Designing a minibinder against a Yae1 N-terminal domain-containing protein

A methionine lies at the heart of this site on the target, an Essential protein Yae1 N-terminal domain-containing protein from Eubacteriales. Nonpolar side chains surround it, and a helical stretch rich in glutamate, isoleucine and leucine runs nearby. The binder is a helical minibinder of 74 residues. All structures and binding effects described here are computed, and none is an experimental observation.

Target sequence: MKETVDAFEDFSLDDEERYRAFRREMAIMDRKAEMKDAYEEGMEQGIEQGLEQGIEQGLKQGIEQGKQELVLNMLRTGISIEEIASMTNIPADLIGEWGNRRSQ

Starting binder sequence: SERSLRALILISEITLRVVRREAGDSPVLRRIVEGLREVLEQIKEEAAEPDPDPEKLQALFSRFFNLVFEFQEQ

The predicted pose of the binder on its target:
Amino acid sequence: MKETVDAFEDFSLDDEERYRAFRREMAIMDRKAEMKDAYEEGMEQGIEQGLEQGIEQGLKQGIEQGKQELVLNMLRTGISIEEIASMTNIPADLIGEWGNRRSQ
Amino acid sequence: SERSLRALILISEITLRVVRREAGDSPVLRRIVEGLREVLEQIKEEAAEPDPDPEKLQALFSRFFNLVFEFQEQ
């Protein structure tokens, strides 16, 4: 903190108060940004844990269920049916059927 | 898109973690897991290029998920 305390030079109290208020607002905004980042990070970790649990359960339930769970996770994350089909060699019609059944 | 690419990499990383855990000490399954790891490294290397080649990425992801399906068939 810069010390500006010289009683004779301290006539600009309004300017100092405005500067302190500005700094308080910046600190509040910085803290809000830090809280938002922590919230988003915690939400991302929860999504990742949910994906892992779903993939693990699907793979344990058999080949077909494992494929379905992988496809559904790709769909939930926003990957298009066409991209999924090209990368997995699963027919796009089947991917669409799986998406419709589970989203009900 | 870059958003789709990041999601695919995330799903691939999680899948590798799960199958590595499930492979245990099986030499056959561990060989497949090593193949998955190597392909995923190639995916990450290509994705980090300034101008990633979409056809190369598609081929790498196809290879990755075919290995996952082979793992499940054991």

That methionine is the target's M74, and the starting binder reaches it with L8 and I11 from helix 1 and F65 from helix 3. Helix 1 continues along the target's E48, E52 and E56, while helix 3 spans the region from the target's S86 to its L59 and I63. Each trial makes one mutation in the binder and compares the result with the reference, the best design so far.

The first trial, F69I, is predicted to perform worse against the target than the starting design. The binder's F69, in helix 3, rests against the target's K67 and T88, whereas the isoleucine variant cannot be placed on the target with confidence. A shorter, branched side chain probably cannot cover the same surface as the flat ring. F69 stays.

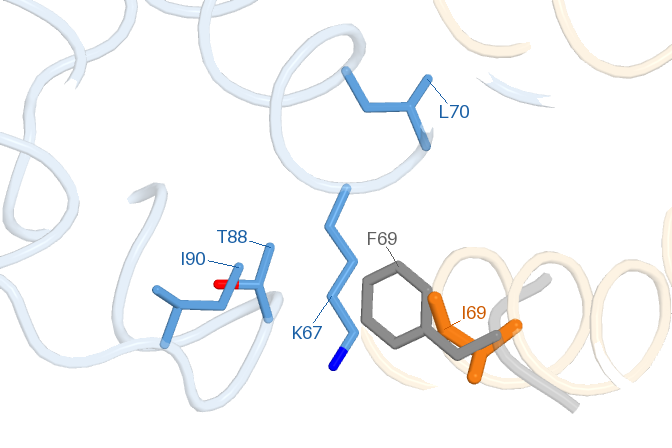
F69I beside the target's K67, L70, T88 and I90, with the old side chain in gray, the new one in orange and target residues in blue. Throughout, dashed lines are the polar contacts of just the one model drawn; the description keeps to bonds found in a majority of the models.

Next comes Q72M, and the computed verdict is beneficial. In helix 3, Q72 lies against the target's L59 and I63, while methionine meets I55 and G66 as the binder shifts position. Helix 1 moves too, gaining contacts with the target's E44, I47 and T77 and giving up some with E48, N73 and M74. A flexible, nonpolar chain plausibly suits this greasy surface better than an amide, although the shift may also contribute. Q72M becomes the reference.

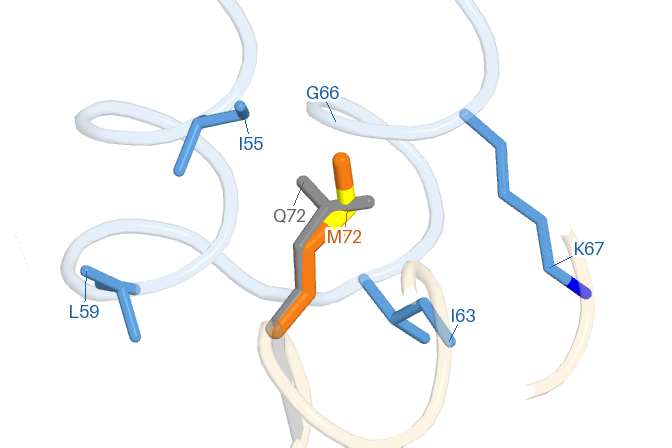
Q72M with the target's I55, L59, I63, G66 and K67, the old binder laid onto the new pose.

Predicted binding after M72Y is much weaker. The methionine's contacts with the target's I55 and G66 give way to a complex with no reliable arrangement. Glycine lets a neighboring side chain come close to the backbone, and a rigid ring tipped with a hydroxyl may fit that space poorly. M72 is retained.

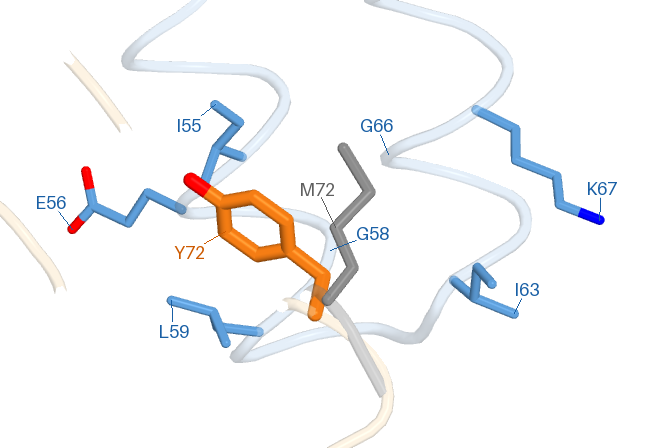
M72Y laid onto the earlier design's pose, near the target's I55, L59, I63 and G66.

The S4T variant is likely to bind about as well as the reference. At the start of helix 1, serine donates a hydrogen bond to the target's E83, while threonine, with its extra methyl group, leans on I79 instead. Farther along, helix 1 trades contacts with the target's E44, I47 and I55 for others with E52 and E56. These exchanges seem to balance, and S4 remains.

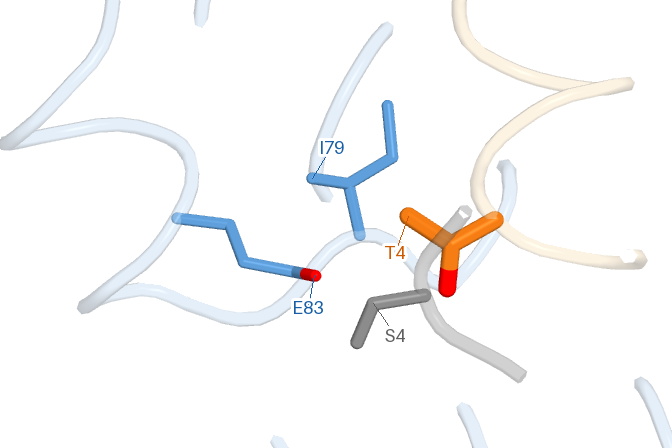
S4T with the target's I79 and E83.

If the binder acquires E73N, the complex is expected to be less stable. Near the end of helix 3, E73 lies against the target's I63, which the shorter asparagine only grazes. Lost reach or lost charge could be responsible. Helix 1 rearranges just as it does with S4T, so that movement is unlikely to explain the decline. The mutation is dropped.

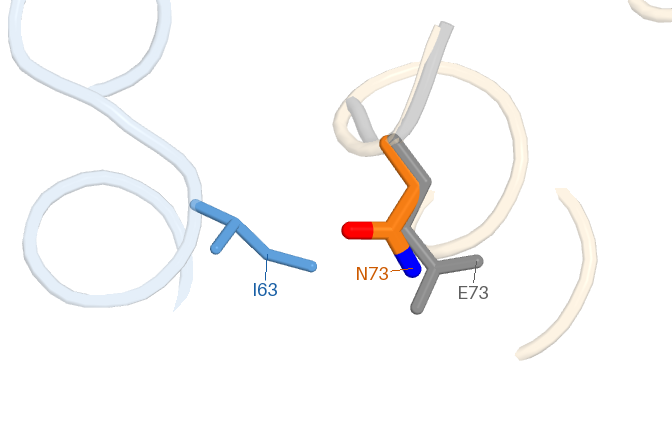
E73N with the target's I63, the old binder laid onto the new pose.

Modelled with the target, R17L appears to be a much weaker binder. In the reference, R17 of helix 1 forms a salt bridge with the target's E48, and with leucine no dependable pose emerges. Leucine favors helices, but it has neither the length nor the charge to pair with a glutamate, which probably matters on this acidic stretch. R17 stays.

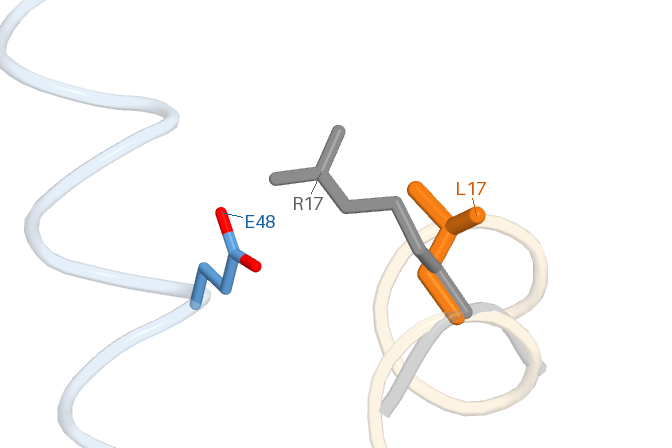
R17L laid onto the earlier design's pose, beside the target's E48.

The L8Q variant is predicted to outperform the reference. In helix 1, leucine touches the target's I79 and M87. Glutamine keeps only M87, and the binder's A7 also loses touch with I79, so the contacts do not explain the gain. Perhaps a polar group is comfortable this near the target's E83, but no new hydrogen bond supports that idea. L8Q is carried forward.

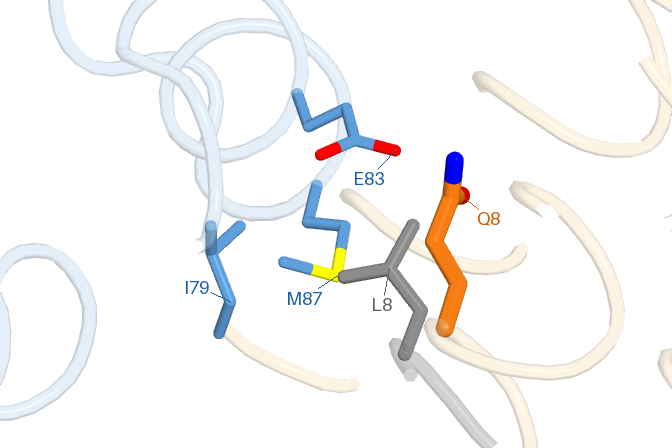
L8Q with the target's I79, E83 and M87.

For E22K, the calculation points to a benefit. E22, in helix 1, holds a negative charge close to the target's E52 and E56. Lysine forms salt bridges with those same residues, and the binder's I11 picks up the target's I47. The likely reason is that repulsion has become attraction, which is why like charges facing each other across an interface always deserve a look. E22K joins the reference.

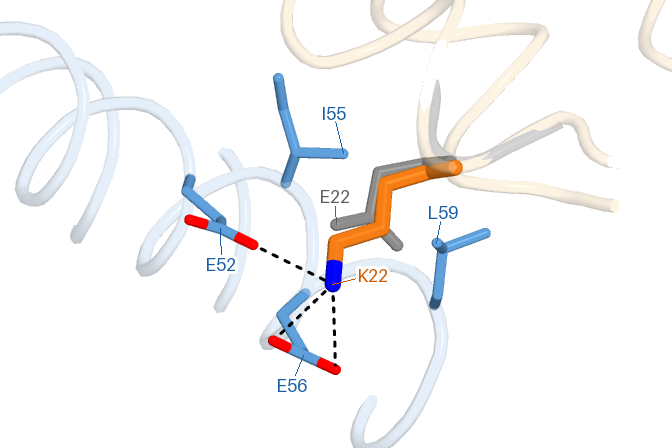
E22K with the target's E52, I55, E56 and L59.

With I14N, modelled binding is weaker. I14, in the middle of helix 1, nestles among the target's E44, I47, E48 and L51, whereas asparagine makes only glancing contact with E44, I47 and L51. The binder's I11 also slips away from the target's M74 and T77. A small polar side chain seems to leave this patch underfilled and loosen the neighboring turn. I14 is kept.

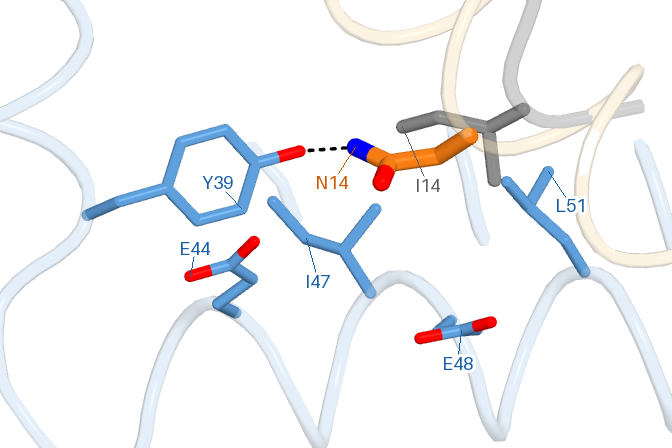
I14N with the target's E44, I47, E48 and L51.

The F71M variant is expected to bind far less tightly than the reference. F71, in helix 3, sits against the target's I55 and L59, and its replacement leaves the binder's placement uncertain. Methionine is also nonpolar, so the ring's breadth and stiffness are probably what count. What suits position 72 need not suit its neighbor, and F71 stays.

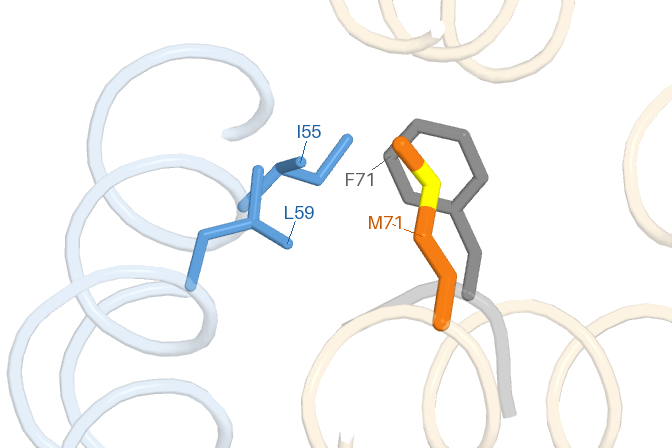
F71M with the target's I55 and L59.

Given I11W, the complex is predicted to be much less stable. From helix 1, I11 fits among the target's I47, M74, T77 and I79, while the tryptophan variant finds no convincing position. A site already enclosed by target side chains probably has no room for a fused ring system. The reference keeps I11.

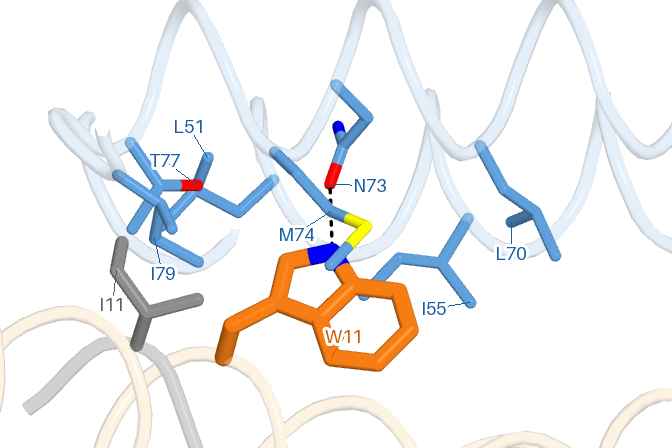
I11W with the target's L51, L70, M74, T77 and I79.

In the modelled complex, R17Y looks like a far weaker binder. Again the salt bridge from the binder's R17 to the target's E48 is removed, and again the pose is unreliable. Tyrosine is larger than leucine and can donate a hydrogen bond, yet it does not rescue the position. Together, the substitutions suggest a need for positive charge on a long, flexible chain, so R17 remains.

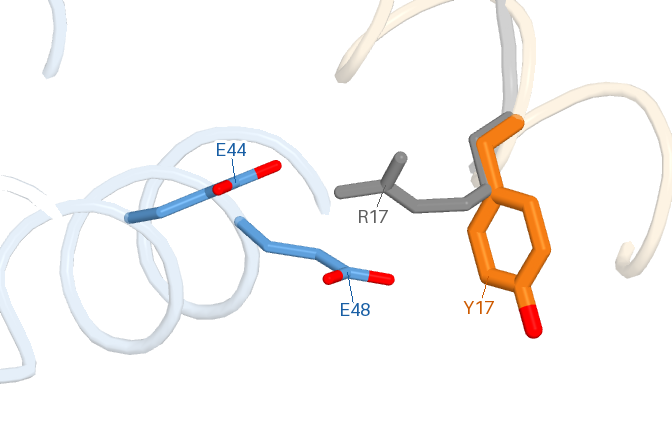
R17Y laid onto the earlier design's pose, near the target's E44 and E48.

Against the target, E73L is computed to perform far worse than the reference. Leucine still contacts the target's I63, as glutamate does, but elsewhere in helix 3 the hydrogen bonds from Q58 to the target's S86 backbone and from S62 to its N89 disappear. Touching I63 is evidently not enough. Both asparagine and leucine remove a negative charge near the target's K67, a plausible common cause. E73 is retained.

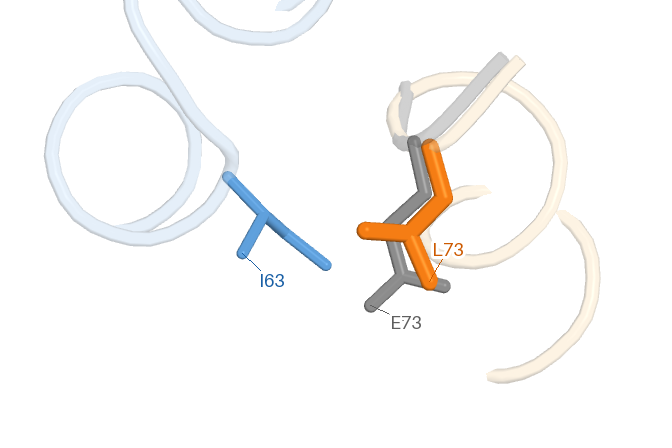
E73L with the target's I63.

The predicted verdict on V18W is favorable. In helix 1, valine touches the target's E48, E52 and I55. Tryptophan leaves E48, spreads over E52, I55, E56 and L59, and donates a hydrogen bond to E56. Around it, the binder's Q8 gains the target's I79, I11 swaps I47 and I79 for L51, M72 gains L59, and V19 loses I55. There seems to be room here for a ring that covers nonpolar surface while offering its NH to a carboxylate. V18W enters the reference.

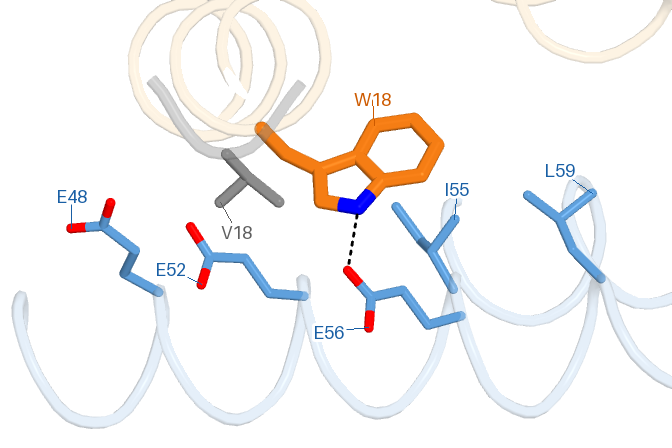
V18W with the target's E48, E52, I55, E56 and L59.

After N66Q, predicted binding is essentially unchanged. The helix 3 asparagine makes a hydrogen bond to the target's N89, and the longer glutamine makes one to the backbone of T88 instead. The target's loop region appears to offer either amide a partner. With nothing gained, N66 stays.

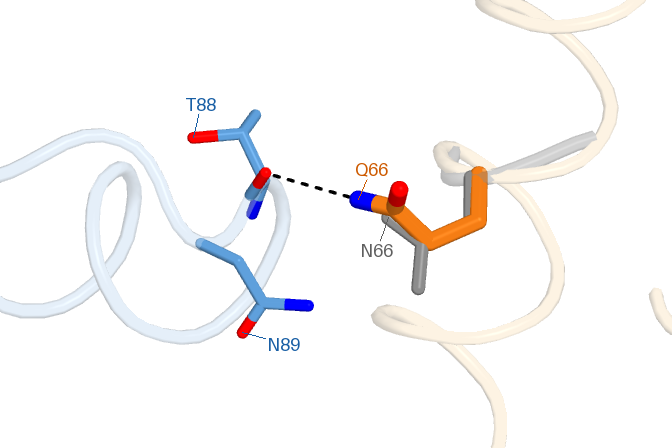
N66Q with the target's T88 and N89.

The M72Q variant is likely to bind much less strongly than the reference. The binder's M72 now touches the target's I55, L59, G66 and K67, and restoring the original glutamine leaves no trustworthy pose. The side chains are similar in length, so methionine's nonpolar character is the likely difference. This agrees with Q72M, now in a binder carrying other mutations, and M72 is kept.

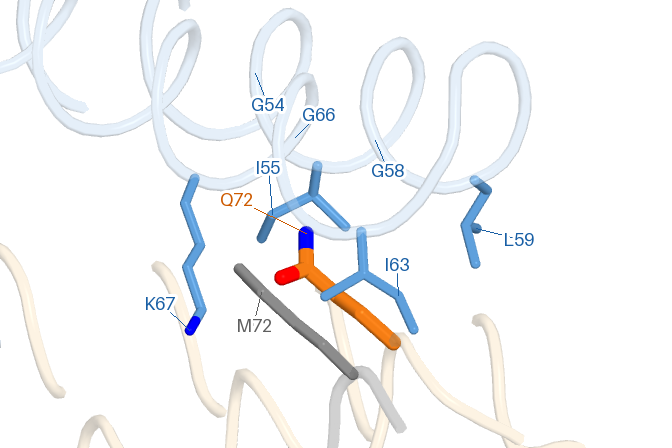
M72Q with the target's I55, L59, I63, G66 and K67.

With K44Q in the binder, the complex should be about as stable as before, according to the model. Position 44 lies in helix 2, and neither lysine nor glutamine makes a lasting contact with the target, which fits the lack of an effect. K44 remains.

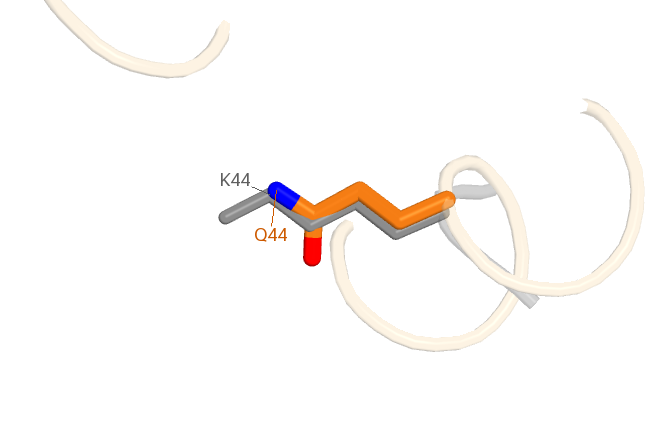
K44Q, with no target residue close enough to be drawn.

The best design overall combines L8Q+V18W+E22K+Q72M. It is predicted to bind far better than the starting design, and its interface is modelled with confidence.

Final binder sequence: SERSLRAQILISEITLRWVRRKAGDSPVLRRIVEGLREVLEQIKEEAAEPDPDPEKLQALFSRFFNLVFEFMEQ

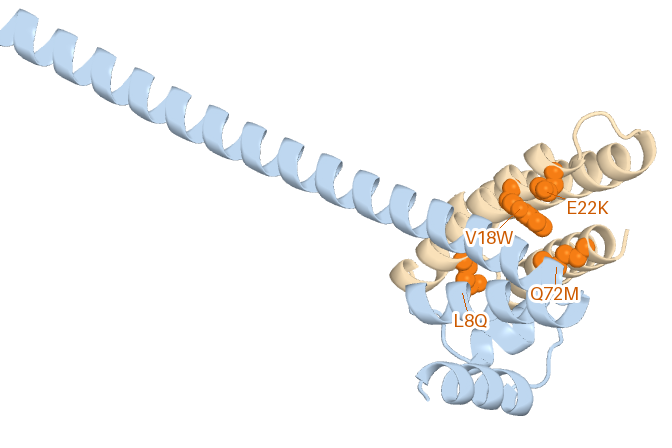
The final complex, with the target in pale blue, the binder in pale orange and the side chains that differ from the start as orange spheres.

Along binder helix 1, the predictions favor positive charge facing the target's glutamates: R17 pairs with E48, R21 with E52 and K22 with E56. Beside them, binder position 18 benefits from tryptophan, which covers the target's I55 and L59 and bonds to E56. Positions 11 and 14 suit the compact, nonpolar isoleucine, against the target's I47, L51, M74 and T77. Glutamine is preferred to leucine at position 8, for reasons that remain unclear.

On helix 3, the predictions favor phenylalanine at 69 and 71, although F71 is not among the final model's main contacts. They also favor methionine at 72, close to the target's G66, and glutamate at 73, which forms a salt bridge with the target's K67 in the final model. The binder's F61 and F65 cover the region around the target's M74 and M87, and Q58 and S62 supply hydrogen bonds to S86 and N89, but these positions, like R21, are untested. Binder positions 4, 44 and 66 tolerate the modest changes tried.

The changes to avoid, on these predictions, are negative charge at binder position 22, loss of charge at 17 or 73, bulky rings at 11 or 72, polar amides at 14 or 72, and loss of the rings at 69 and 71.